Designing a nanobody against a CesT family chaperone

How can a few protein loops hold on to a surface that mixes oily and charged groups? On this CesT family type III secretion system chaperone from Noviherbaspirillum, the site combines aromatic and aliphatic side chains on strands with acids, an arginine and the edge of a helix. A binder must cover nonpolar surface while replacing the water that polar groups give up. All structures and outcomes here are computed predictions, with nothing measured in the laboratory.

Target sequence: MTETEFKNLCRQLSQSLGQADCESLGTSGRVQIDGIDLALFFDEQDSPDVLYCYVDMGPIPEESRLSAWEQLLVMNLLSGAKTNGVYSLDPASGHGLFVVHFMLPEKIEPETLAAAFRIYAQQAKAFQASLQEDADGGGMAGAAVSERAQFFNGMA

Starting nanobody: QVQLVESGGGLVQPGGSLRLSCAASGFTFRYYSMAWFRQAPGKEREGVSWLHRFHGRKTYVDSVKDRFTISRHNANNTVYLQMNMLKPEDTAIYYCAADSGFGANIDGFDPAYWGQGTQVTVSS

Predicted structure:
Amino acid sequence: MTETEFKNLCRQLSQSLGQADCESLGTSGRVQIDGIDLALFFDEQDSPDVLYCYVDMGPIPEESRLSAWEQLLVMNLLSGAKTNGVYSLDPASGHGLFVVHFMLPEKIEPETLAAAFRIYAQQAKAFQASLQEDADGGGMAGAAVSERAQFFNGMA
Amino acid sequence: QVQLVESGGGLVQPGGSLRLSCAASGFTFRYYSMAWFRQAPGKEREGVSWLHRFHGRKTYVDSVKDRFTISRHNANNTVYLQMNMLKPEDTAIYYCAADSGFGANIDGFDPAYWGQGTQVTVSS
């Protein structure tokens, strides 16, 4: 994919996401979906066949840090073929992070990328909500709680 | 405390060279995108060069391309700007900046931290 094709893809993707500004994604690499920050990175010189997508999963409160980190690791174990990305941490901000690499991005329909990005935003919102629930109630985040318990019971 | 401290500025003749340094402390330097900005008298601050924290991509404003080189040395928490073939229009205060965002280039750079600046003057 060329730099020009990347900018055109970003324009089409912004249109599919219903953004009023369809030019800024291709220049800044940043977009917000339902309050969730996503970033795209493309480098024609270094990685012409890869589109990098970073999803900000939000801050992790210090009091929930251990359980949130464990949840992110367990989500990687249990989400397998359902997602093509990896849950991680941003080492600079301490935020949760979801990283996706799209190969041959010029061959992917813009609507398919838009649908994927909306799913990633929903997953990030669910993770943030589960951290708040843990802070209020003292348990693990909802999506991973039963899976975490099942995993540890199977190991014991 | 977070600190970015620029040094290496000064007075230089046209065609000369300077190497600016920016020493960072109080944050995990290697995980941040680093940039140099400059502000000439009576002008707005402008991006000069940028280095992506994960991909290592280096970008430059067109007016300095092939003359300036950004680099980083993670062991010393220092980012550099090598400035060659300096021109009078390069005269400005040069600022170091750091950002933990995921922007694709300088237009997406949203600095969390700024240095105090170092003066570069290119004059006969």

Numbering runs sequentially along each chain rather than by an antibody scheme. Residues are the nanobody's unless marked as the target's. Each round modifies the running best and is compared with it.

Round 1. What does R57->K do in CDR2? Prediction: affinity rises. Both side chains lie against target F41 and hydrogen-bond to the backbone of target F42, but lysine adds a salt bridge to target E3 and contact with target D43. Its compact charged tip may suit this acidic corner better. K57 joins the running best.

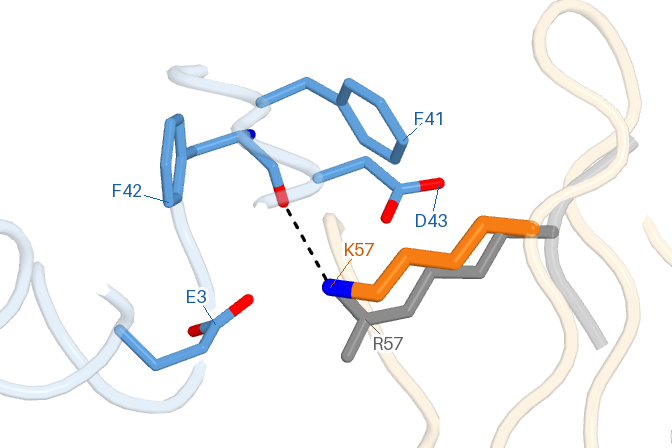
R57->K beside target E3, F41, F42 and D43, with the old side chain gray, the new one orange and target residues blue. The close-ups each come from a single predicted structure, whose polar contacts are dashed; the text goes by what most predictions agree on, which may be fewer bonds.

Round 2. How does CDR3 respond to A104->F + N105->G? Prediction: computed binding goes up. Position 104 keeps its backbone hydrogen bond with target S28, and the new ring spreads over target F6, G26 through G29, L40 and F41. Glycine gives up the bond from N105 to the target T27 backbone. Added burial plausibly outweighs that loss, though neither substitution is tested alone. Both carry forward.

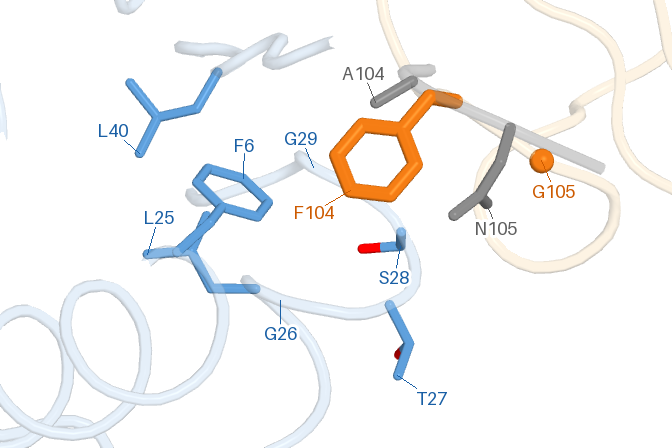
A104->F + N105->G near target F6, L25, G26, T27, S28, G29 and L40.

Round 3. What follows from G103->V in CDR3? Prediction: affinity falls sharply. Glycine skims target S28, R30 and A39, and valine gains no firm contact. Nearby, F102 trades target D90 for target A39, and D107 leaves target S28. A branched side chain probably distorts the loop, and it is dropped.

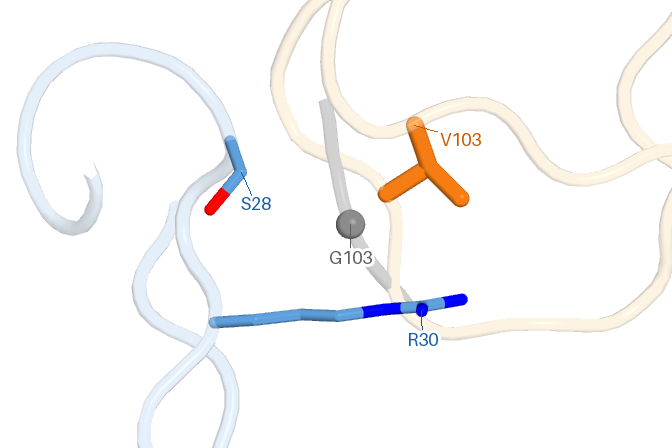
G103->V with target S28 and R30.

Round 4. What about Y31->F + Y32->H in CDR1? Prediction: the design ranks worse. Position 31 still covers target P91 and adds target A92, while position 32 stays on target A92. These contacts do not explain the decline, and both tyrosines remain.

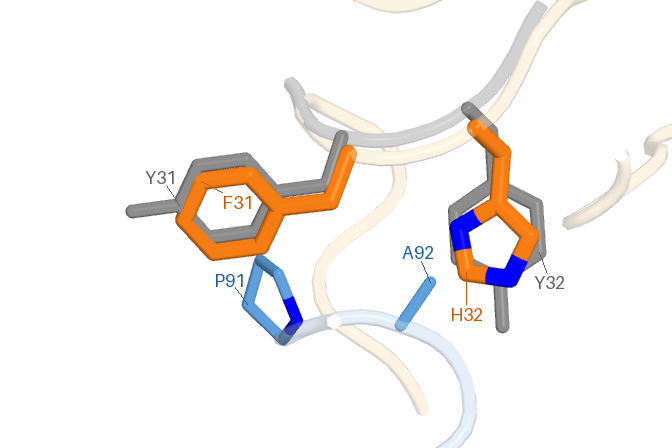
Y31->F + Y32->H with target P91 and A92.

Round 5. How does H55->I + G103->V fare? Prediction: computed binding drops steeply. In CDR2, isoleucine keeps histidine's contacts with target F41 and Y52 but cannot hydrogen-bond to target Y54. V103 meets target R30, and F102 again leaves target D90. Since valine is already costly alone, this discarded pair says little about isoleucine.

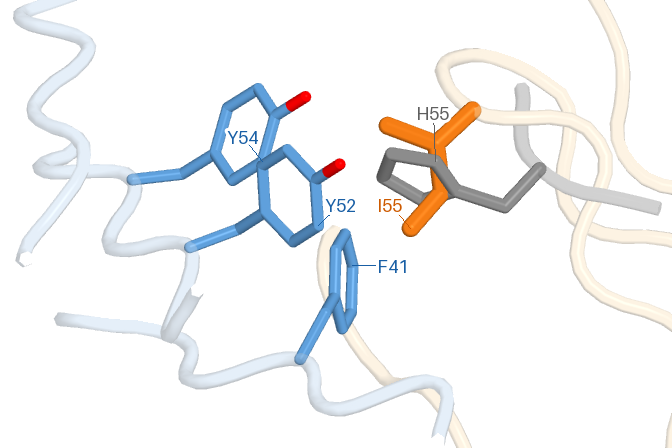
H55->I with target F41, Y52 and Y54.

Round 6. What does H55->I do alone? Prediction: it is expected to reduce affinity greatly. The hydrogen bond to target Y54 disappears, K57 loses target F41, and F102 moves from target D90 toward target A39 and D56. Histidine's flat, polar ring seems to fit among these aromatics in a way a branched hydrocarbon cannot, so H55 stays.

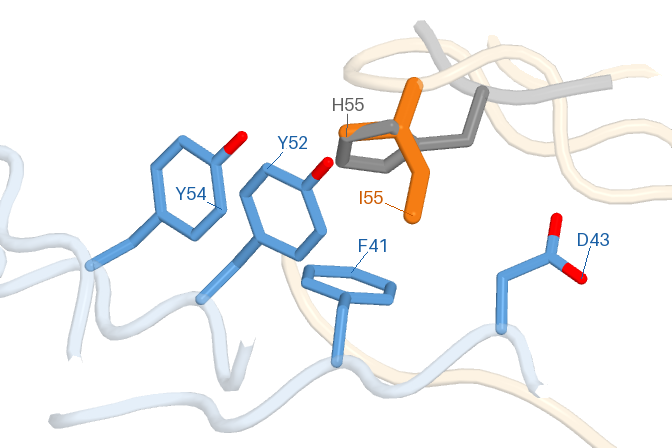
H55->I amid target F41, D43, Y52 and Y54.

Round 7. What comes of D107->E in CDR3? Prediction: affinity is essentially unchanged. The longer acid keeps contact with target S28 and also reaches target T27. With no salt bridge for either, the extra reach apparently matters little. The running best keeps D107.

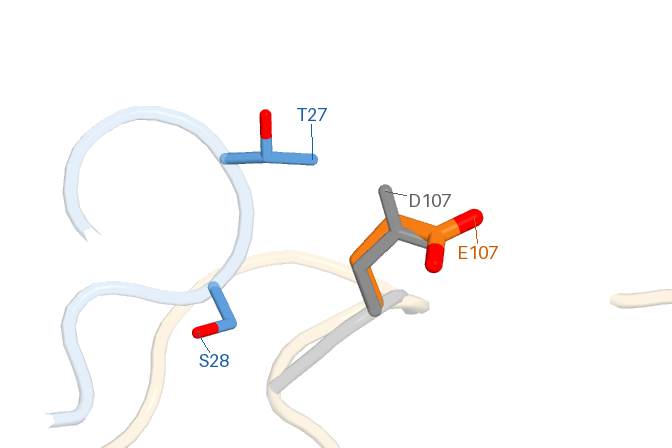
D107->E beside target T27 and S28.

Round 8. Where does H55->I + G103->T lead? Prediction: the design ranks far worse. The bond to target Y54 is absent again, threonine only grazes target R30, and K57 loses its packing against target F41 and D43. Isoleucine could account for the decline, leaving threonine's own effect unclear. Neither is kept.

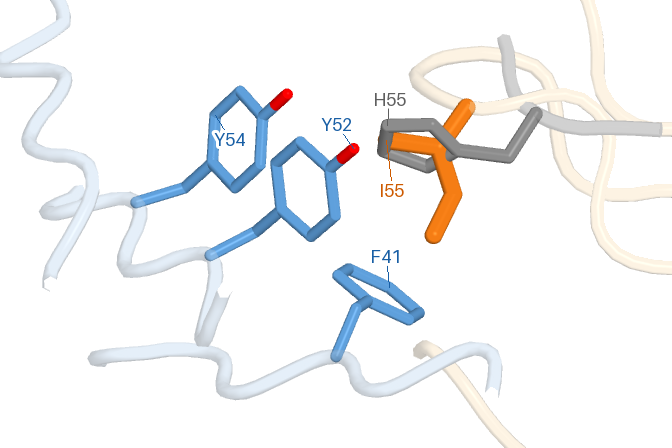
H55->I with target F41, Y52 and Y54.

Round 9. What happens with Y32->L + H55->G? Prediction: computed binding goes down. Leucine still touches target A92, which the nanobody's T28 now also reaches, while glycine abandons all of histidine's contacts. The pair is set aside, but its penalty is milder than that of H55->I, suggesting that isoleucine's shape adds a cost beyond the lost hydrogen bond.

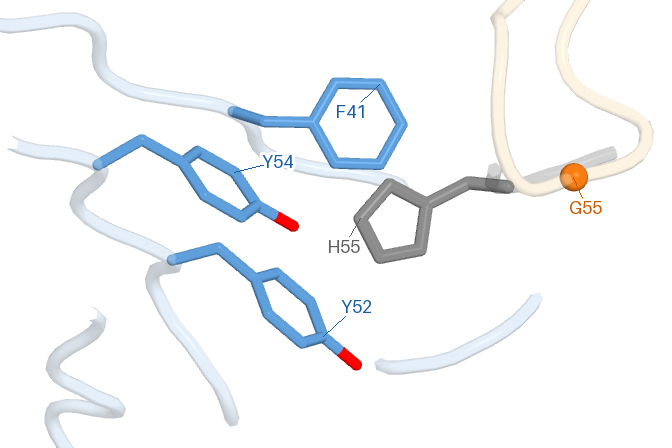
H55->G with target F41, Y52 and Y54.

Round 10. How does S100->D + G108->N affect CDR3? Prediction: affinity falls a long way. Aspartate, like serine, sits loosely near target D90, where its charge may be repelled. N108 loses glycine's backbone hydrogen bond to target R30, and D107 leaves target S28. Either substitution could be responsible, and both are dropped.

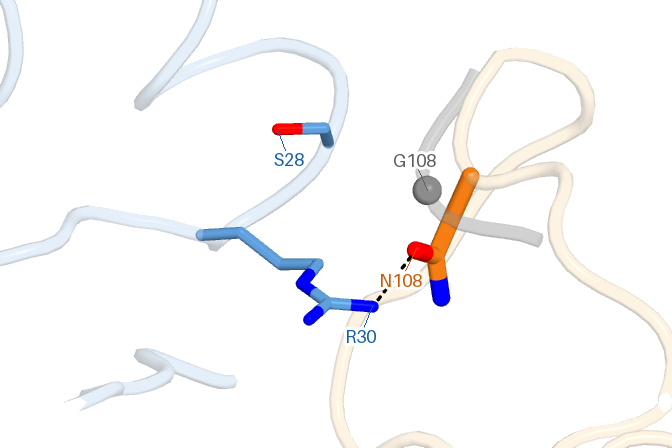
G108->N near target S28 and R30.

Round 11. What is the effect of H55->I + F102->L? Prediction: the pair ranks much worse. Leucine retains phenylalanine's contacts with target Y54 and L97 but not target D90, and position 55 again lacks its hydrogen bond. Leucine's share cannot be separated from isoleucine's known penalty. The running best stands.

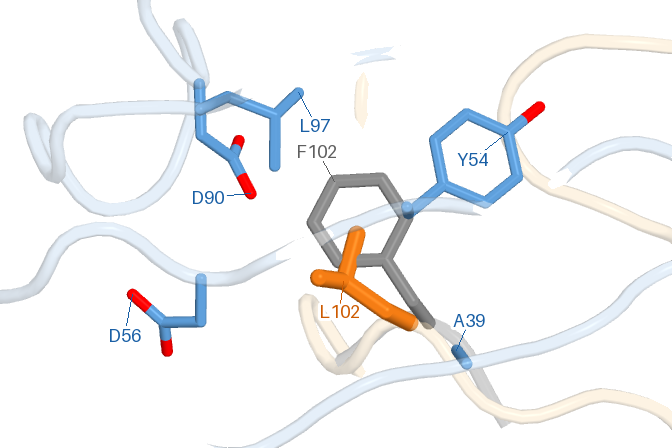
F102->L among target A39, Y54, D56, D90 and L97.

Round 12. What about F102->G + G108->V? Prediction: computed binding goes down heavily. The ring at 102 and the backbone bond to target R30 are both gone, and the nanobody settles differently. F104 takes over target Y54, D90 and L97, sacrificing target F41 and its bond with target S28. One ring apparently cannot serve both patches. The pair is discarded.

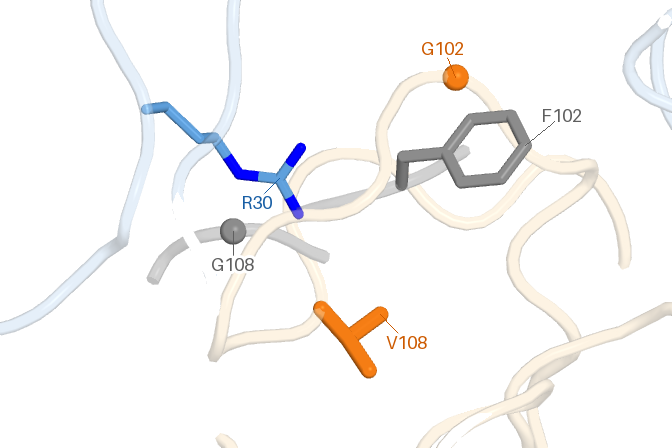
F102->G + G108->V near target R30, with the old binder overlaid on the new pose.

Round 13. How does Y31->F + G108->S turn out? Prediction: a large reduction in affinity is expected. F31 covers target P91 and A92, as in round 4. Serine touches target S28 but loses the backbone bond to target R30, and F102 leaves target D90. Position 108 may need glycine's backbone freedom, although it never changes alone. Neither substitution is retained.

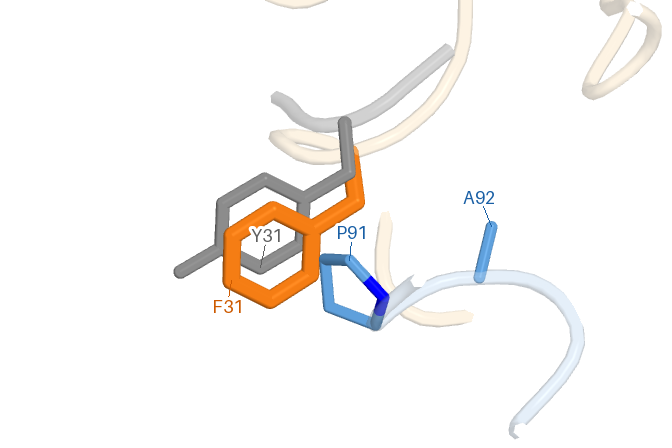
Y31->F with target P91 and A92.

Round 14. What does K57->L do? Prediction: the design ranks worse. Leucine preserves contact with target F41 and D43 but cannot form the salt bridge to target E3. Together with round 1, this suggests that the position benefits from pairing a positive charge with an acid. Lysine stays.

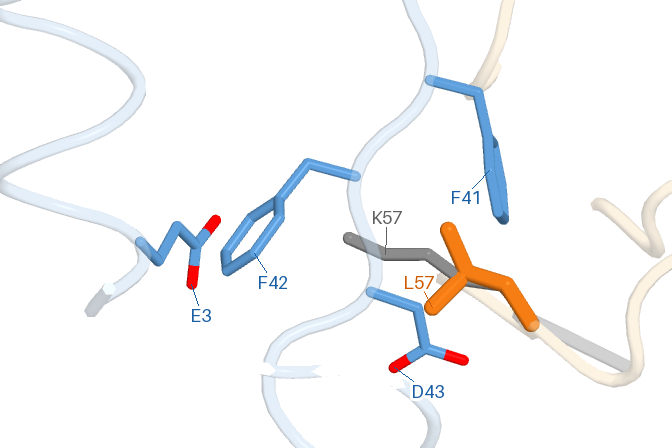
K57->L beside target E3, F41, F42 and D43.

Round 15. What follows from F54->I in CDR2? Prediction: affinity rises. Phenylalanine only brushes target Y54 and P91, and isoleucine only brushes target Y54. Over in CDR3, D99 gains a salt bridge to target R30. Removing a poorly used ring may let the loops seat better, though the local contacts do not show how. I54 enters the running best.

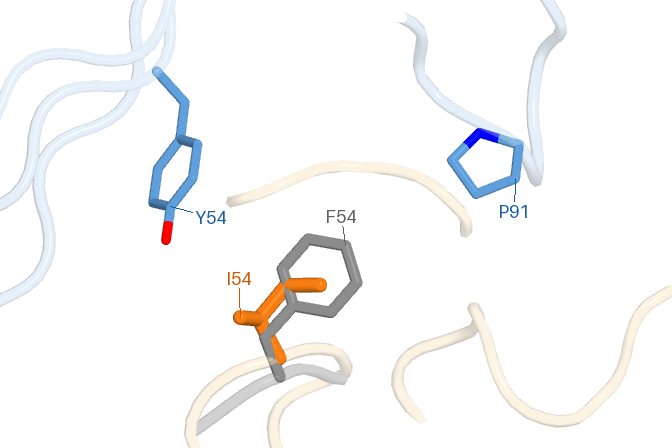
F54->I near target Y54 and P91.

Round 16. How does H52->N + I54->F fare in CDR2? Prediction: computed binding drops markedly. Asparagine hardly reaches target F41, against which histidine rests. The restored phenylalanine meets target Y54, but salt bridges from K57 to target D43 and from D99 to target R30 vanish. Undoing round 15 probably explains part of the loss, and weaker cover of target F41 may add to it. Both are dropped.

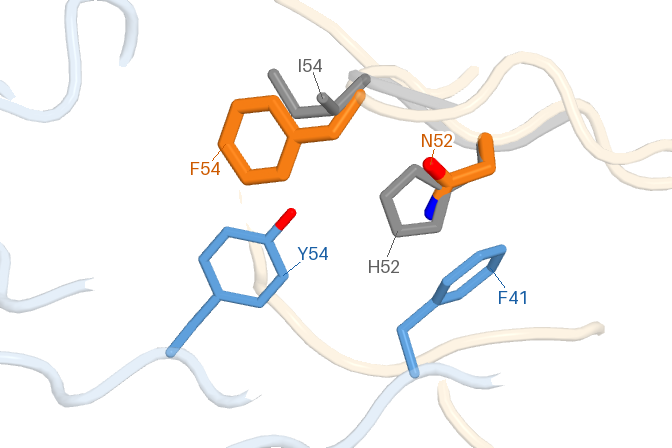
H52->N + I54->F with target F41 and Y54.

Round 17. What comes of H52->N + G103->V? Prediction: the design ranks far lower. N52 has no lasting hold on the target, and V103 just skims target R30. The same two salt bridges break, and F104 loses its backbone bond with target S28. Valine's established cost obscures asparagine's, and the running best is unchanged.

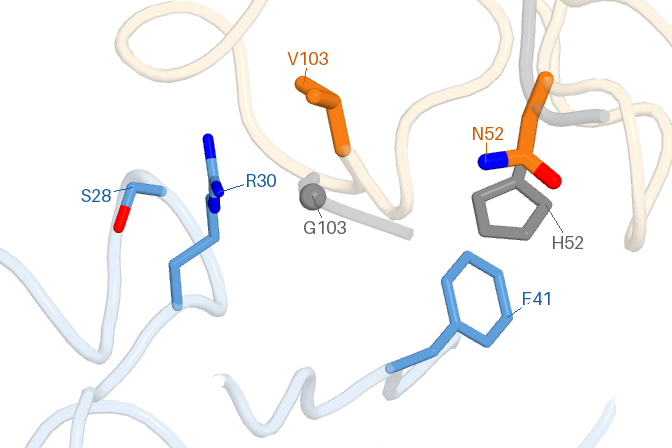
H52->N + G103->V with target S28, R30 and F41.

Round 18. What happens with G103->V + G108->P? Prediction: affinity falls steeply. The nanobody shifts on the target, with V103 contacting target D90 in place of F102. Proline loses the backbone bond to target R30, and both salt bridges disappear again. Two restrictive residues probably deny CDR3 its preferred shape, and neither is adopted.

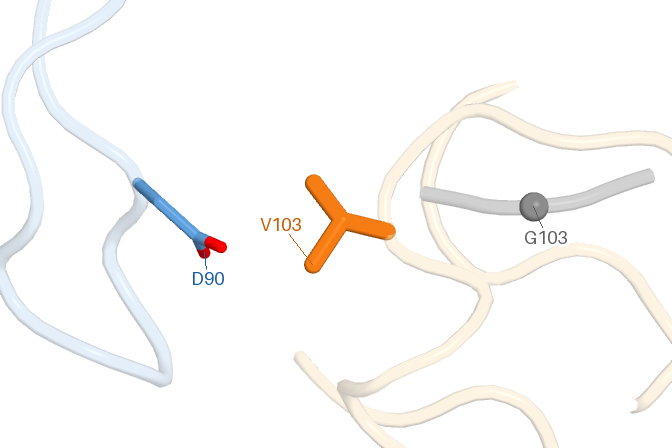
G103->V beside target D90, with the old binder overlaid on the new pose.

The best design overall comes from round 15 and carries F54->I + R57->K + A104->F + N105->G. It ranks far better than the start, and its predicted interface is confident.

Final nanobody: QVQLVESGGGLVQPGGSLRLSCAASGFTFRYYSMAWFRQAPGKEREGVSWLHRIHGKKTYVDSVKDRFTISRHNANNTVYLQMNMLKPEDTAIYYCAADSGFGFGIDGFDPAYWGQGTQVTVSS

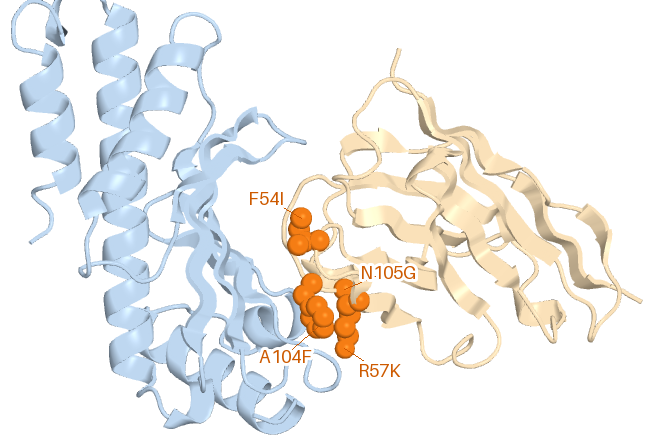
The final complex, with the target pale blue, the binder pale orange and side chains that differ from the start as orange spheres.

For this target, the predictions favor two aromatic rings in CDR3: F102 against target Y54, D90 and L97, and F104, introduced alongside G105, across target T27 through G29 and F41. They favor glycine at 103, probably to preserve the loop's shape, and at 108, whose backbone bonds to target R30. In CDR2 they favor histidines at 52 and 55 against target F41, with H55 also hydrogen-bonding to target Y54, and isoleucine over phenylalanine at 54.

Complementary charges complete the modelled interface: K57 with target D43 or E3, R53 with target D90, and D99 with target R30. The CDR1 tyrosines cover target P91 and A92, while 107 accepts either acid. The predictions argue against valine at 103, isoleucine at 55 and leucine at 57 and, on the weaker evidence of paired substitutions, against shrinking 52 or 102 or giving 108 a side chain.